An antibody Fv against 7,8-dihydroneopterin aldolase

A histidine sits in the loop that forms the tail of 7,8-dihydroneopterin aldolase from Bacteroidota, offering a ring that can both pack and hydrogen-bond. That loop, with neighboring strands and a helix, made up the site addressed by an antibody Fv. None of these antibodies was made or assayed, so every structure and binding effect is a prediction.

Target sequence: MQITIKLKKMRFYAYHGLLPQERITGNNFVVEIIFTADVARSLESDNVDDTINYAAVYNLVKAEMAKPSRLLEHVAGRIFSKIKASFPEITSLKVALAKLNPPVGGEVDASEVIITDNGHPQL

Starting design: VH: EVQLQESGPSLVKPSQTLSLTCSVTGDSITVYIWSWIRKFPGNKLEYMGYILRSGSTYYHPSLKSRISITRDTSKNQHYLQLSSVTTEDTATYYCANRQGDYWGEGTLVTVSA VL: DIVLTQSPATLSVTPGDSVSLSCRASQSIYMSLHWYQQKSHESPRLLIKYADILESGIPSRFSGSGSGTDFTLSINSVETEDFGMYFCQQAFNYPYTFGGGTKLEIK

Co-folded model of the target and the binder:
Amino acid sequence: MQITIKLKKMRFYAYHGLLPQERITGNNFVVEIIFTADVARSLESDNVDDTINYAAVYNLVKAEMAKPSRLLEHVAGRIFSKIKASFPEITSLKVALAKLNPPVGGEVDASEVIITDNGHPQL
Amino acid sequence: EVQLQESGPSLVKPSQTLSLTCSVTGDSITVYIWSWIRKFPGNKLEYMGYILRSGSTYYHPSLKSRISITRDTSKNQHYLQLSSVTTEDTATYYCANRQGDYWGEGTLVTVSA
Amino acid sequence: DIVLTQSPATLSVTPGDSVSLSCRASQSIYMSLHWYQQKSHESPRLLIKYADILESGIPSRFSGSGSGTDFTLSINSVETEDFGMYFCQQAFNYPYTFGGGTKLEIK
């Protein structure tokens, strides 16, 4: 049994950025996670041990967002790899990390990095 | 303690189907995602494919037309079939879980006329 | 397919030496790299998962580092039981692929 789970629009204030000022003053970020998991019994049992704990995924994202990086793809890469390591039942994973109102000298709502594995053939 | 053991013929003729069994003890095969990996002469490893707990399968694109991974949950076994073999399929075949923390001992299969 | 290039092909050392083995990916795999040990007549043994996570039961003299395209397996104070083949494997995109291996041998 495969299920798709989405953690929508997790909001963080964090200090990632290439510009030194960004690492001092910070920015608003939005993280979105979509994953497909191979679960054997979660639809037949009401047992939390048979499914992925959404709170554990959130806390993992929160921990990585608290570690400043210069490049957004580096942060998104850490989130991606840590989720895959912690939940081996995940068969495909998409991580979207958006910096809101980025300091690019013009009006841009967000700059976003998206990491998606090709998964296995069921994506 | 989970243990895996490959079994099957050690010699297969070209154009035939290679059939291997992985017997699992210590846990139900429904708990893990099961993989087949082979090691060619010269230490080249190839990840052949895996079967999900749902029973859905994924195969290496170069093998997709000739490979089948199946399972029998009542026997706690999973199987590899590779059709139309050539001498290039000579390798040591391993079963493993997808995470890579449990491996069988491996079985050498030689494809020779 | 993502190609993994391991270097050196052979590394000759004396027990007690500290060593580093290299794995380089043809494209970024972020931290999705595993390290395996395979001794003669044995099955592969998982050492490190996701670049820097030590597998349960593996001695702490083993460690992994790197991200993106360049990865390192380090062995601090090599022991006689450590000689054998070492392979890296990427787990970012299917088909999963392995490096060609590094042979760690006694000098």
């Amino acid at each position: 049994m495969q299920i798709t789970i989405k953690l929508k629009k997790m909001r963080f204030y964090a200090y990632h950025g290439l510009l030194p000022q960004e690492r001092i003053t910070g920015n608003n970020f939005v993280v979105e996670i979509i994953f497909t998991a191979d679960v054997a019994r979660s639809l037949e049992s009401d047992n939390v041990d048979d499914t992925i704990n959404y709170a554990a995924v959130y806390n993992l994202v929160k921990a990585e967002m608290a570690k400043p990086s210069r490049l957004l793809e580096h942060v998104a890469g850490r989130i991606f790899s840590k989720i895959k390591a912690s939940f081996p039942e995940i068969t495909s994973l998409k991580v979207a990390l958006a910096k809101l109102n980025p300091p690019v000298g013009g009006e841009v709502d967000a700059s976003e990095v998206i990491i998606t594995d090709n998964g296995h053939p069921q994506l | 303690e989970v243990q895996l053991q490959e079994s099957g013929p050690s010699l297969v003729k070209p154009s035939q189907t290679l059939s291997l069994t992985c017997s699992v003890t210590g846990d139900s095969i429904t708990v893990y995602i099961w993989s087949w990996i082979r090691k060619f002469p010269g230490n080249k490893l190839e990840y052949m494919g895996y079967i999900l707990r749902s029973g859905s399968t994924y195969y290496h694109p170069s093998l997709k037309s000739r490979i089948s991974i199946t399972r029998d949950t009542s026997k706690n076994q999973h199987y590899l079939q590779l059709s139309s073999v050539t001498t290039e399929d000579t390798a040591t075949y391993y079963c493993a879980n997808r995470q890579g923390d449990y491996w069988g001992e491996g079985t050498l299969v030689t494809v020779s006329a | 397919d993502i190609v993994l290039t391991q270097s050196p092909a052979t590394l000759s050392v004396t027990p007690g030496d500290s060593v580093s083995l290299s794995c380089r990916a043809s494209q970024s795999i972020y931290m999705s790299l595993h390290w395996y040990q395979q001794k003669s007549h044995e099955s592969p043994r998982l050492l490190i998962k996701y670049a820097d996570i030590l597998e349960s039961g593996i001695p702490s003299r083993f460690s992994g580092s790197g991200s993106g395209t360049d990865f390192t397996l380090s062995i601090n104070s090599v022991e006689t039981e450590d000689f054998g083949m070492y392979f890296c494997q990427q787990a970012f995109n299917y088909p999963y692929t392995f490096g060609g291996g590094t042979k760690l041998e006694i000098k």

HC and LC mark the antibody's heavy and light chains, each numbered sequentially. At the start, HC CDR-H2 lay against target M1, Q2, D38, T91 and that histidine, H120, while HC CDR-H3 met the loop around target P88. The LC covered the helix from target G77 to A85 and reached target I115 and N118. Each step mutated the working design, the best found up to then, and was compared with it.

Step 1 paired HC L52I with HC Q99A and produced looser predicted binding. The leucine had packed against target Q2, T91 and H120, but isoleucine, which branches nearer the backbone, kept only T91. Alanine gave up the glutamine's contact with target P88. The salt bridge from HC R53 to target D38 also disappeared, although LC M31 gained contact with target R78. Either mutation could have been responsible, and neither was kept.

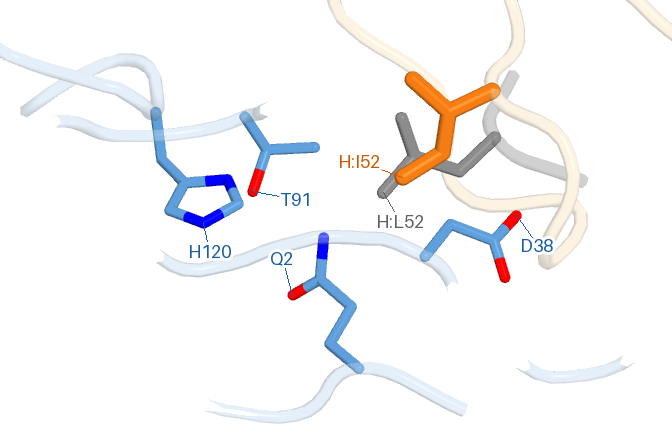
HC L52I beside target Q2, D38, T91 and H120, with the old side chain in gray, the new one in orange and target residues in blue. Here and below, any dashes link polar atoms that lie close in one sampled model; the text follows the consensus of the predictions, so the two can differ.

Step 2, LC F92M with LC Y94E, gave a large loss in predicted affinity. In CDR-L3, the phenylalanine had rested on target F80 and I115, and the tyrosine's backbone had hydrogen-bonded to target N118. The mutant could not be placed reliably on the target. Losing a flat hydrophobic ring or adding a negative charge might each have contributed.

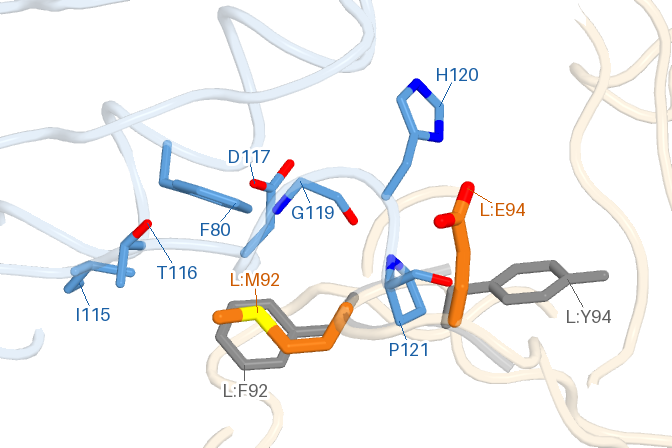
LC F92M and LC Y94E near target F80, I115, D117 and H120.

Step 3, LC N93R, was classified by prediction as strongly affinity-reducing. The asparagine had packed against target N118 and hydrogen-bonded to its backbone; with arginine, no dependable complex emerged. Because this mutation stood alone, it suggested that a short amide suited the spot far better than a long, charged side chain.

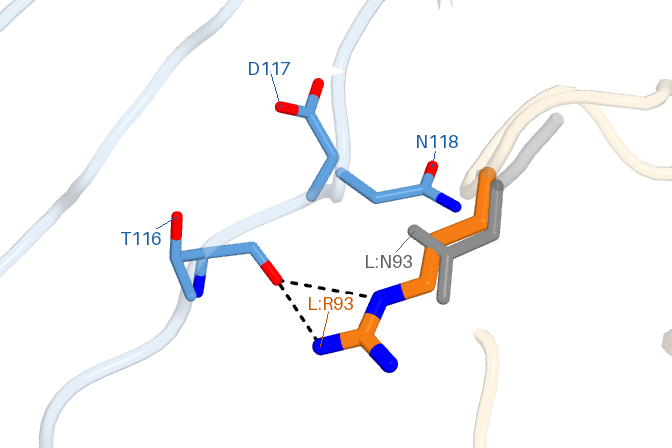
LC N93R beside target T116, D117 and N118.

With HC Y50R and LC S32K in step 4, the modelled antibody held the target much less firmly. The tyrosine had lain against target H120, and the serine had only grazed target F80 and S81. The mutant's position was too uncertain to assign contacts. Both mutations put long cations where neutral residues had been, which may have been costly against largely uncharged surfaces.

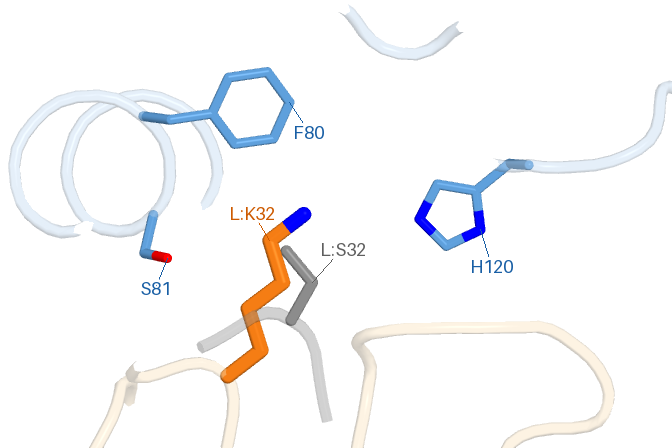
LC S32K, with target F80, S81 and H120.

In step 5, HC T30L with LC Y94T conferred improved predicted binding. Threonine at LC 94 preserved the backbone hydrogen bond to target N118 and added a second bond to that residue, as a hydroxyl close to the main chain can. HC 30 made no lasting contact before or after. Elsewhere, HC L52 gained packing on target D38 and HC Y58 lost it on target H120. The extra bond was a plausible cause, though the mutations were not separated. Both entered the working design.

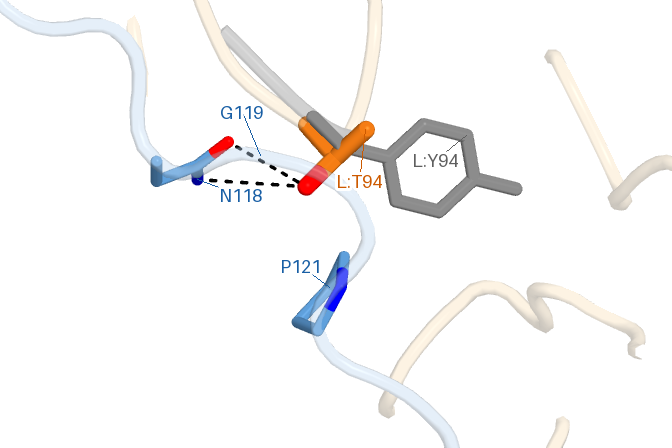
LC Y94T beside target N118, G119 and P121.

Carrying HC V31S and LC M31F in step 6, the antibody was expected to attach more firmly. The methionine in CDR-L1 had by then only brushed target R78 and S81, whereas phenylalanine lay along the helix against H74, G77, R78 and S81. Glycine leaves a hollow on a helix surface that a flat ring can cover, which may explain the gain. HC 31 had no stable contact in either form, but an indirect contribution remained possible. Both mutations were carried forward.

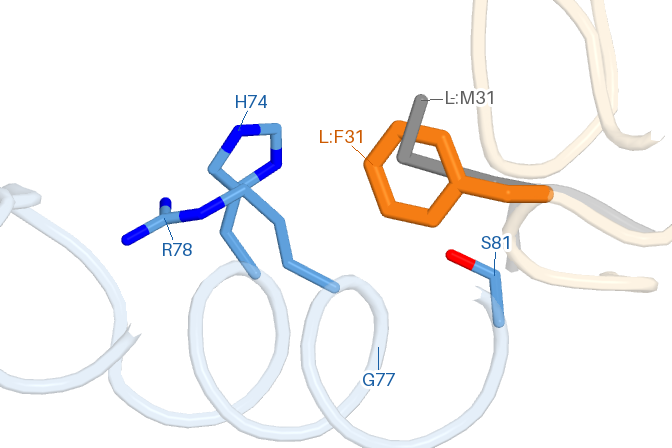
LC M31F beside target H74, G77, R78 and S81.

Step 7 combined HC R53F with LC F31H and produced much looser computed binding. Phenylalanine at HC 53 kept the backbone hydrogen bond and packing with target D38, but lost the salt bridge and exchanged target A40 for E89. The smaller, more polar histidine at LC 31 covered only target G77 and R78. HC S54 gained a hydrogen bond to target D38, while HC R98 lost one to the target I90 backbone. With two patches disturbed, the cost could not be apportioned.

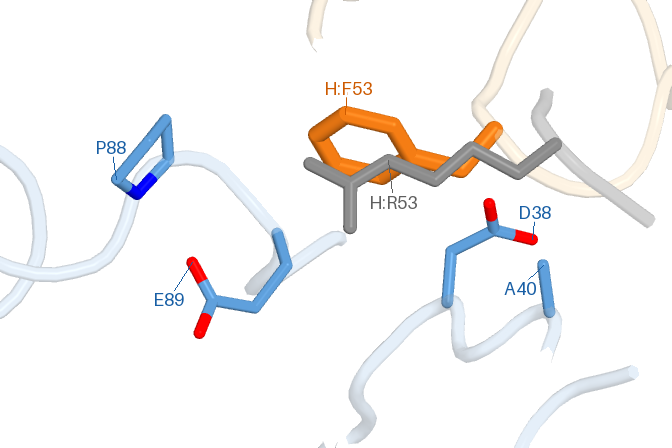
HC R53F near target D38, A40, P88 and E89.

Step 8, HC L52T alone, showed a loss in predicted affinity. Leucine had packed against target Q2, D38, T91 and H120; threonine scarcely reached the first three and missed the histidine. The HC R53 salt bridge went too, and a new hydrogen bond from HC S54 to target D38 did not compensate. The space apparently needed leucine's nonpolar reach.

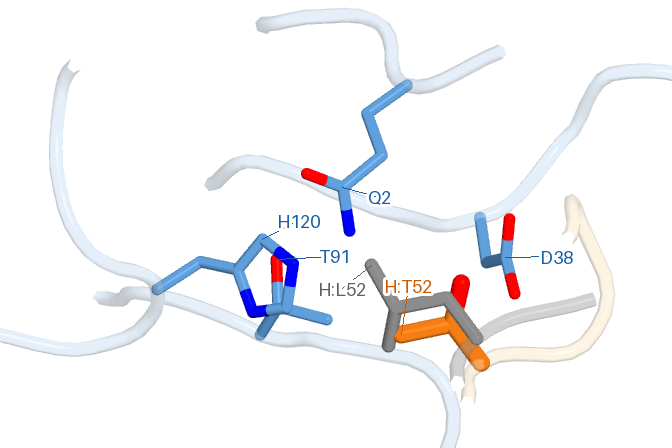
HC L52T among target Q2, D38, T91 and H120.

Step 9, HC S54G, was predicted to be roughly affinity-neutral. Serine had packed on target M1 and made a backbone hydrogen bond to target D38, while glycine made only glancing contact with either. Those interactions seemed to add little on balance. The working design kept serine.

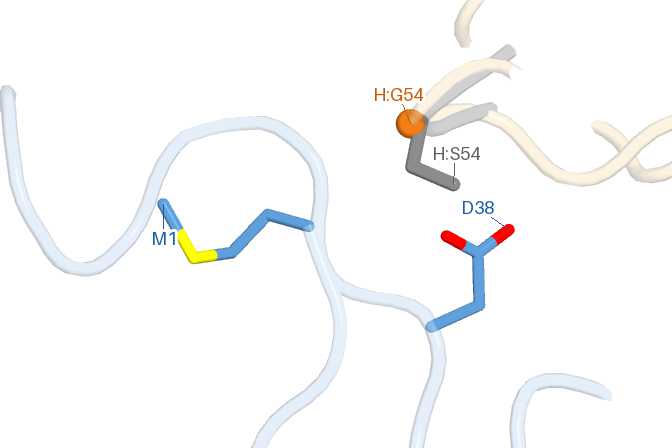
HC S54G beside target M1 and D38.

With HC R98Y and LC F92K in step 10, the antibody was predicted to hold the target far less firmly. The arginine had hydrogen-bonded to the backbone of target P88 and I90, a job suited to its several donor groups. The phenylalanine had packed on target F80, I115 and D117. No trustworthy arrangement was found for the mutant. Lysine was probably a poor match for the hydrophobic part of that patch, but the arginine's loss could have mattered as much.

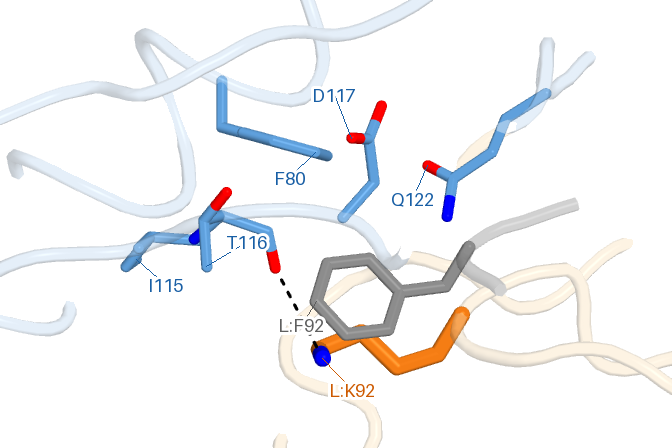
LC F92K near target F80, I115, T116 and D117.

In step 11, LC N93H conferred diminished predicted binding. Histidine still packed on target N118 and added D117, but its hydrogen bond went to the backbone of target T116 instead of N118. Taken with the arginine result, this suggested that the compact asparagine fitted the loop better than larger hydrogen-bond donors.

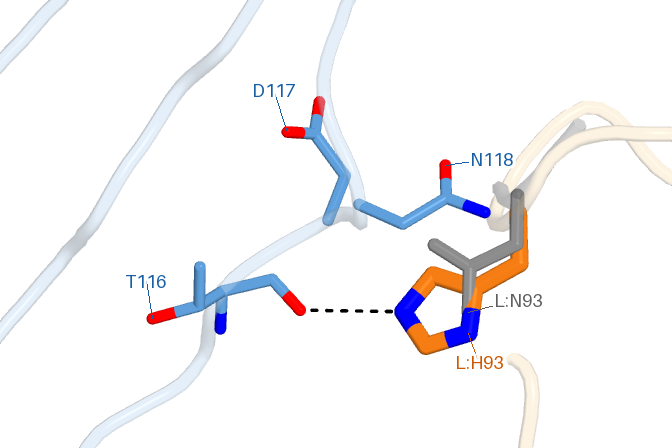
LC N93H beside target T116, D117 and N118.

Carrying LC E55L in step 12, the antibody attached more firmly in the model. Neither glutamate nor leucine at this CDR-L2 position made sustained contact with the target, so the contacts did not explain the gain. The mutation joined the working design.

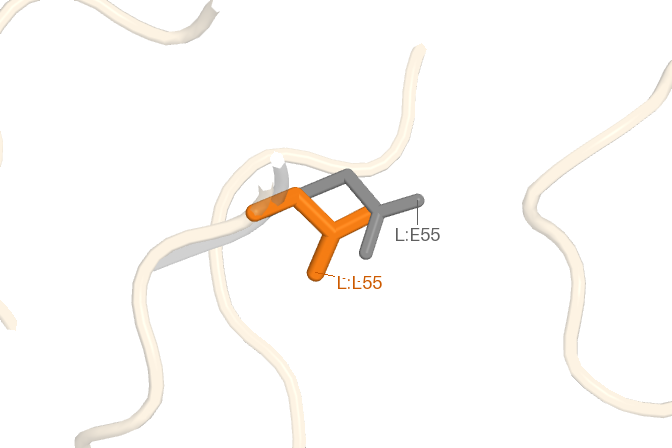
LC E55L, with no target residue close enough to be drawn.

Step 13, HC L52R, produced much looser predicted binding. Of the leucine's four partners, arginine packed only on target D38. The hydrogen bonds that HC Y50 and HC S56 by then made to target H120 were lost, as was the HC R53 salt bridge. Like isoleucine and threonine, arginine failed to reach H120, suggesting that leucine's shape helped seat the whole CDR-H2 loop.

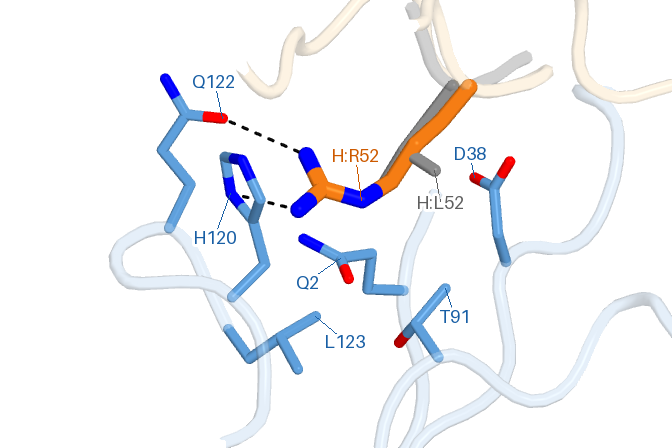
HC L52R among target Q2, D38, T91 and H120.

Step 14, HC R53H with HC Y58M, gave a loss in computed affinity. Histidine retained packing on target D38 and A40 and its own backbone bond to D38, but lost the salt bridge and the bond to the D38 backbone. Methionine left target P121, where the tyrosine ring had rested, and only skimmed H120. HC Y50 lost its bond to target H120, and HC L52 and HC S54 slipped off target Q2 and M1. The damage could have come from either mutation.

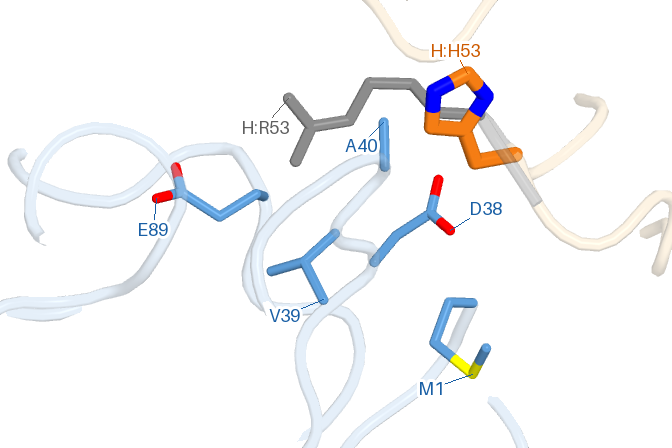
HC R53H near target M1, D38, A40 and E89.

Step 15, HC R53E with HC T57Y, was classified as about affinity-neutral in the prediction. Glutamate brought a like charge close to target D38, yet kept the backbone hydrogen bond and formed a salt bridge with target R41 instead. Tyrosine at HC 57 lightly touched target H120 and P121, where threonine had grazed only H120. HC S54 gained a bond to target D38, while packing on target M1 and Q2 was lost. One ion pair may have replaced another, though the tyrosine could also have helped. Neither mutation was kept.

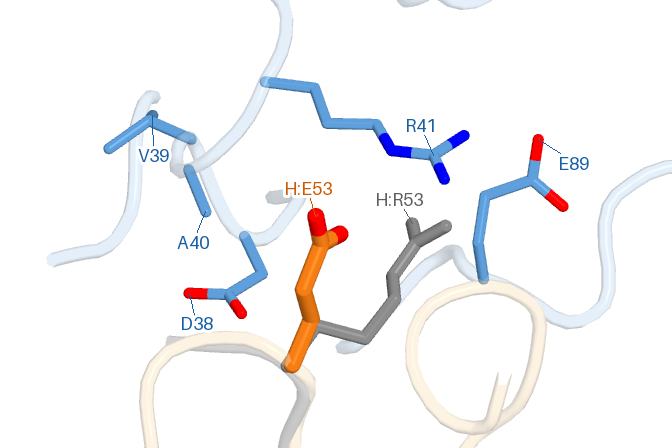
HC R53E near target D38, A40, R41 and E89.

With HC S56R in step 16, the modelled antibody held the target less firmly. Serine had packed against and hydrogen-bonded to target H120. Arginine turned instead to target Q2, with packing and a hydrogen bond, and formed a salt bridge with target D38. HC S54 also gained a bond to D38, but lost target M1, and HC L52 lost target Q2. The new polar contacts apparently did not repay those given up.

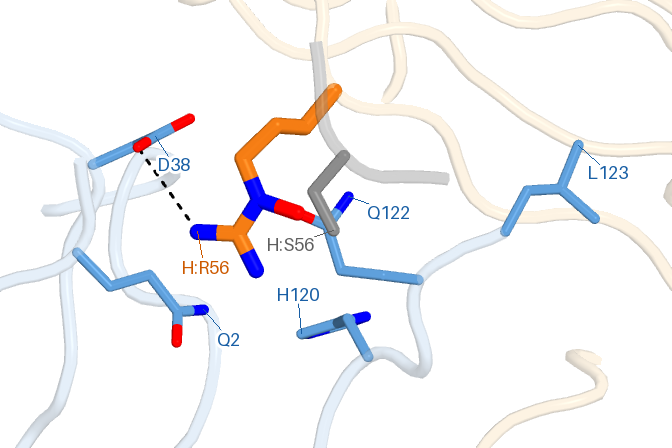
HC S56R near target Q2, D38 and H120.

The best design overall was therefore the one from step 12, carrying HC T30L, HC V31S, LC M31F, LC E55L and LC Y94T. It was predicted to bind far better than the starting antibody, and its interface was modelled with confidence.

Final design: VH: EVQLQESGPSLVKPSQTLSLTCSVTGDSILSYIWSWIRKFPGNKLEYMGYILRSGSTYYHPSLKSRISITRDTSKNQHYLQLSSVTTEDTATYYCANRQGDYWGEGTLVTVSA VL: DIVLTQSPATLSVTPGDSVSLSCRASQSIYFSLHWYQQKSHESPRLLIKYADILLSGIPSRFSGSGSGTDFTLSINSVETEDFGMYFCQQAFNTPYTFGGGTKLEIK

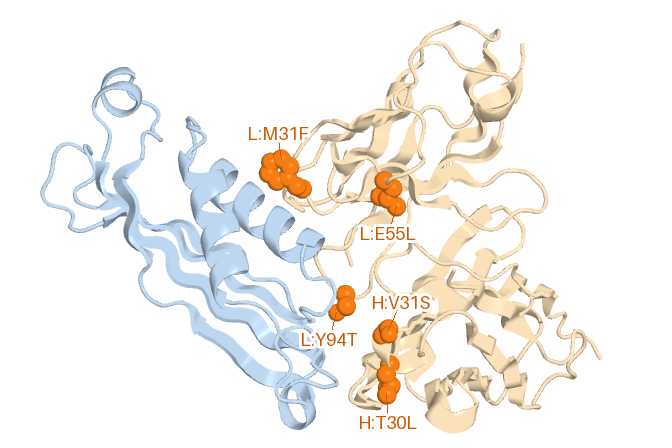
The final complex, with the target in pale blue, the antibody in pale orange and side chains that differ from the start as orange spheres.

On the HC side, the predictions favored leucine at HC 52, packed among target Q2, D38, T91 and H120, with tyrosine at HC 50 and a small serine at HC 56 bonding to H120. HC 53 appeared best served by a charged side chain with a partner, either arginine with target D38 or possibly glutamate with target R41, while HC 54 tolerated glycine. HC R98 bonded to the backbone of target P88 and I90, although its contribution was never isolated.

On the LC side, they favored asparagine at LC 93 and, on evidence from paired mutations, threonine at LC 94 beside target N118, with phenylalanines at LC 31 over the helix and LC 92 against target F80 and I115. Leucine at LC 55 helped without direct contact. The changes to avoid were shortening HC 52, enlarging LC 93 and putting arginine at HC 52 or HC 56, even where it offered a new salt bridge.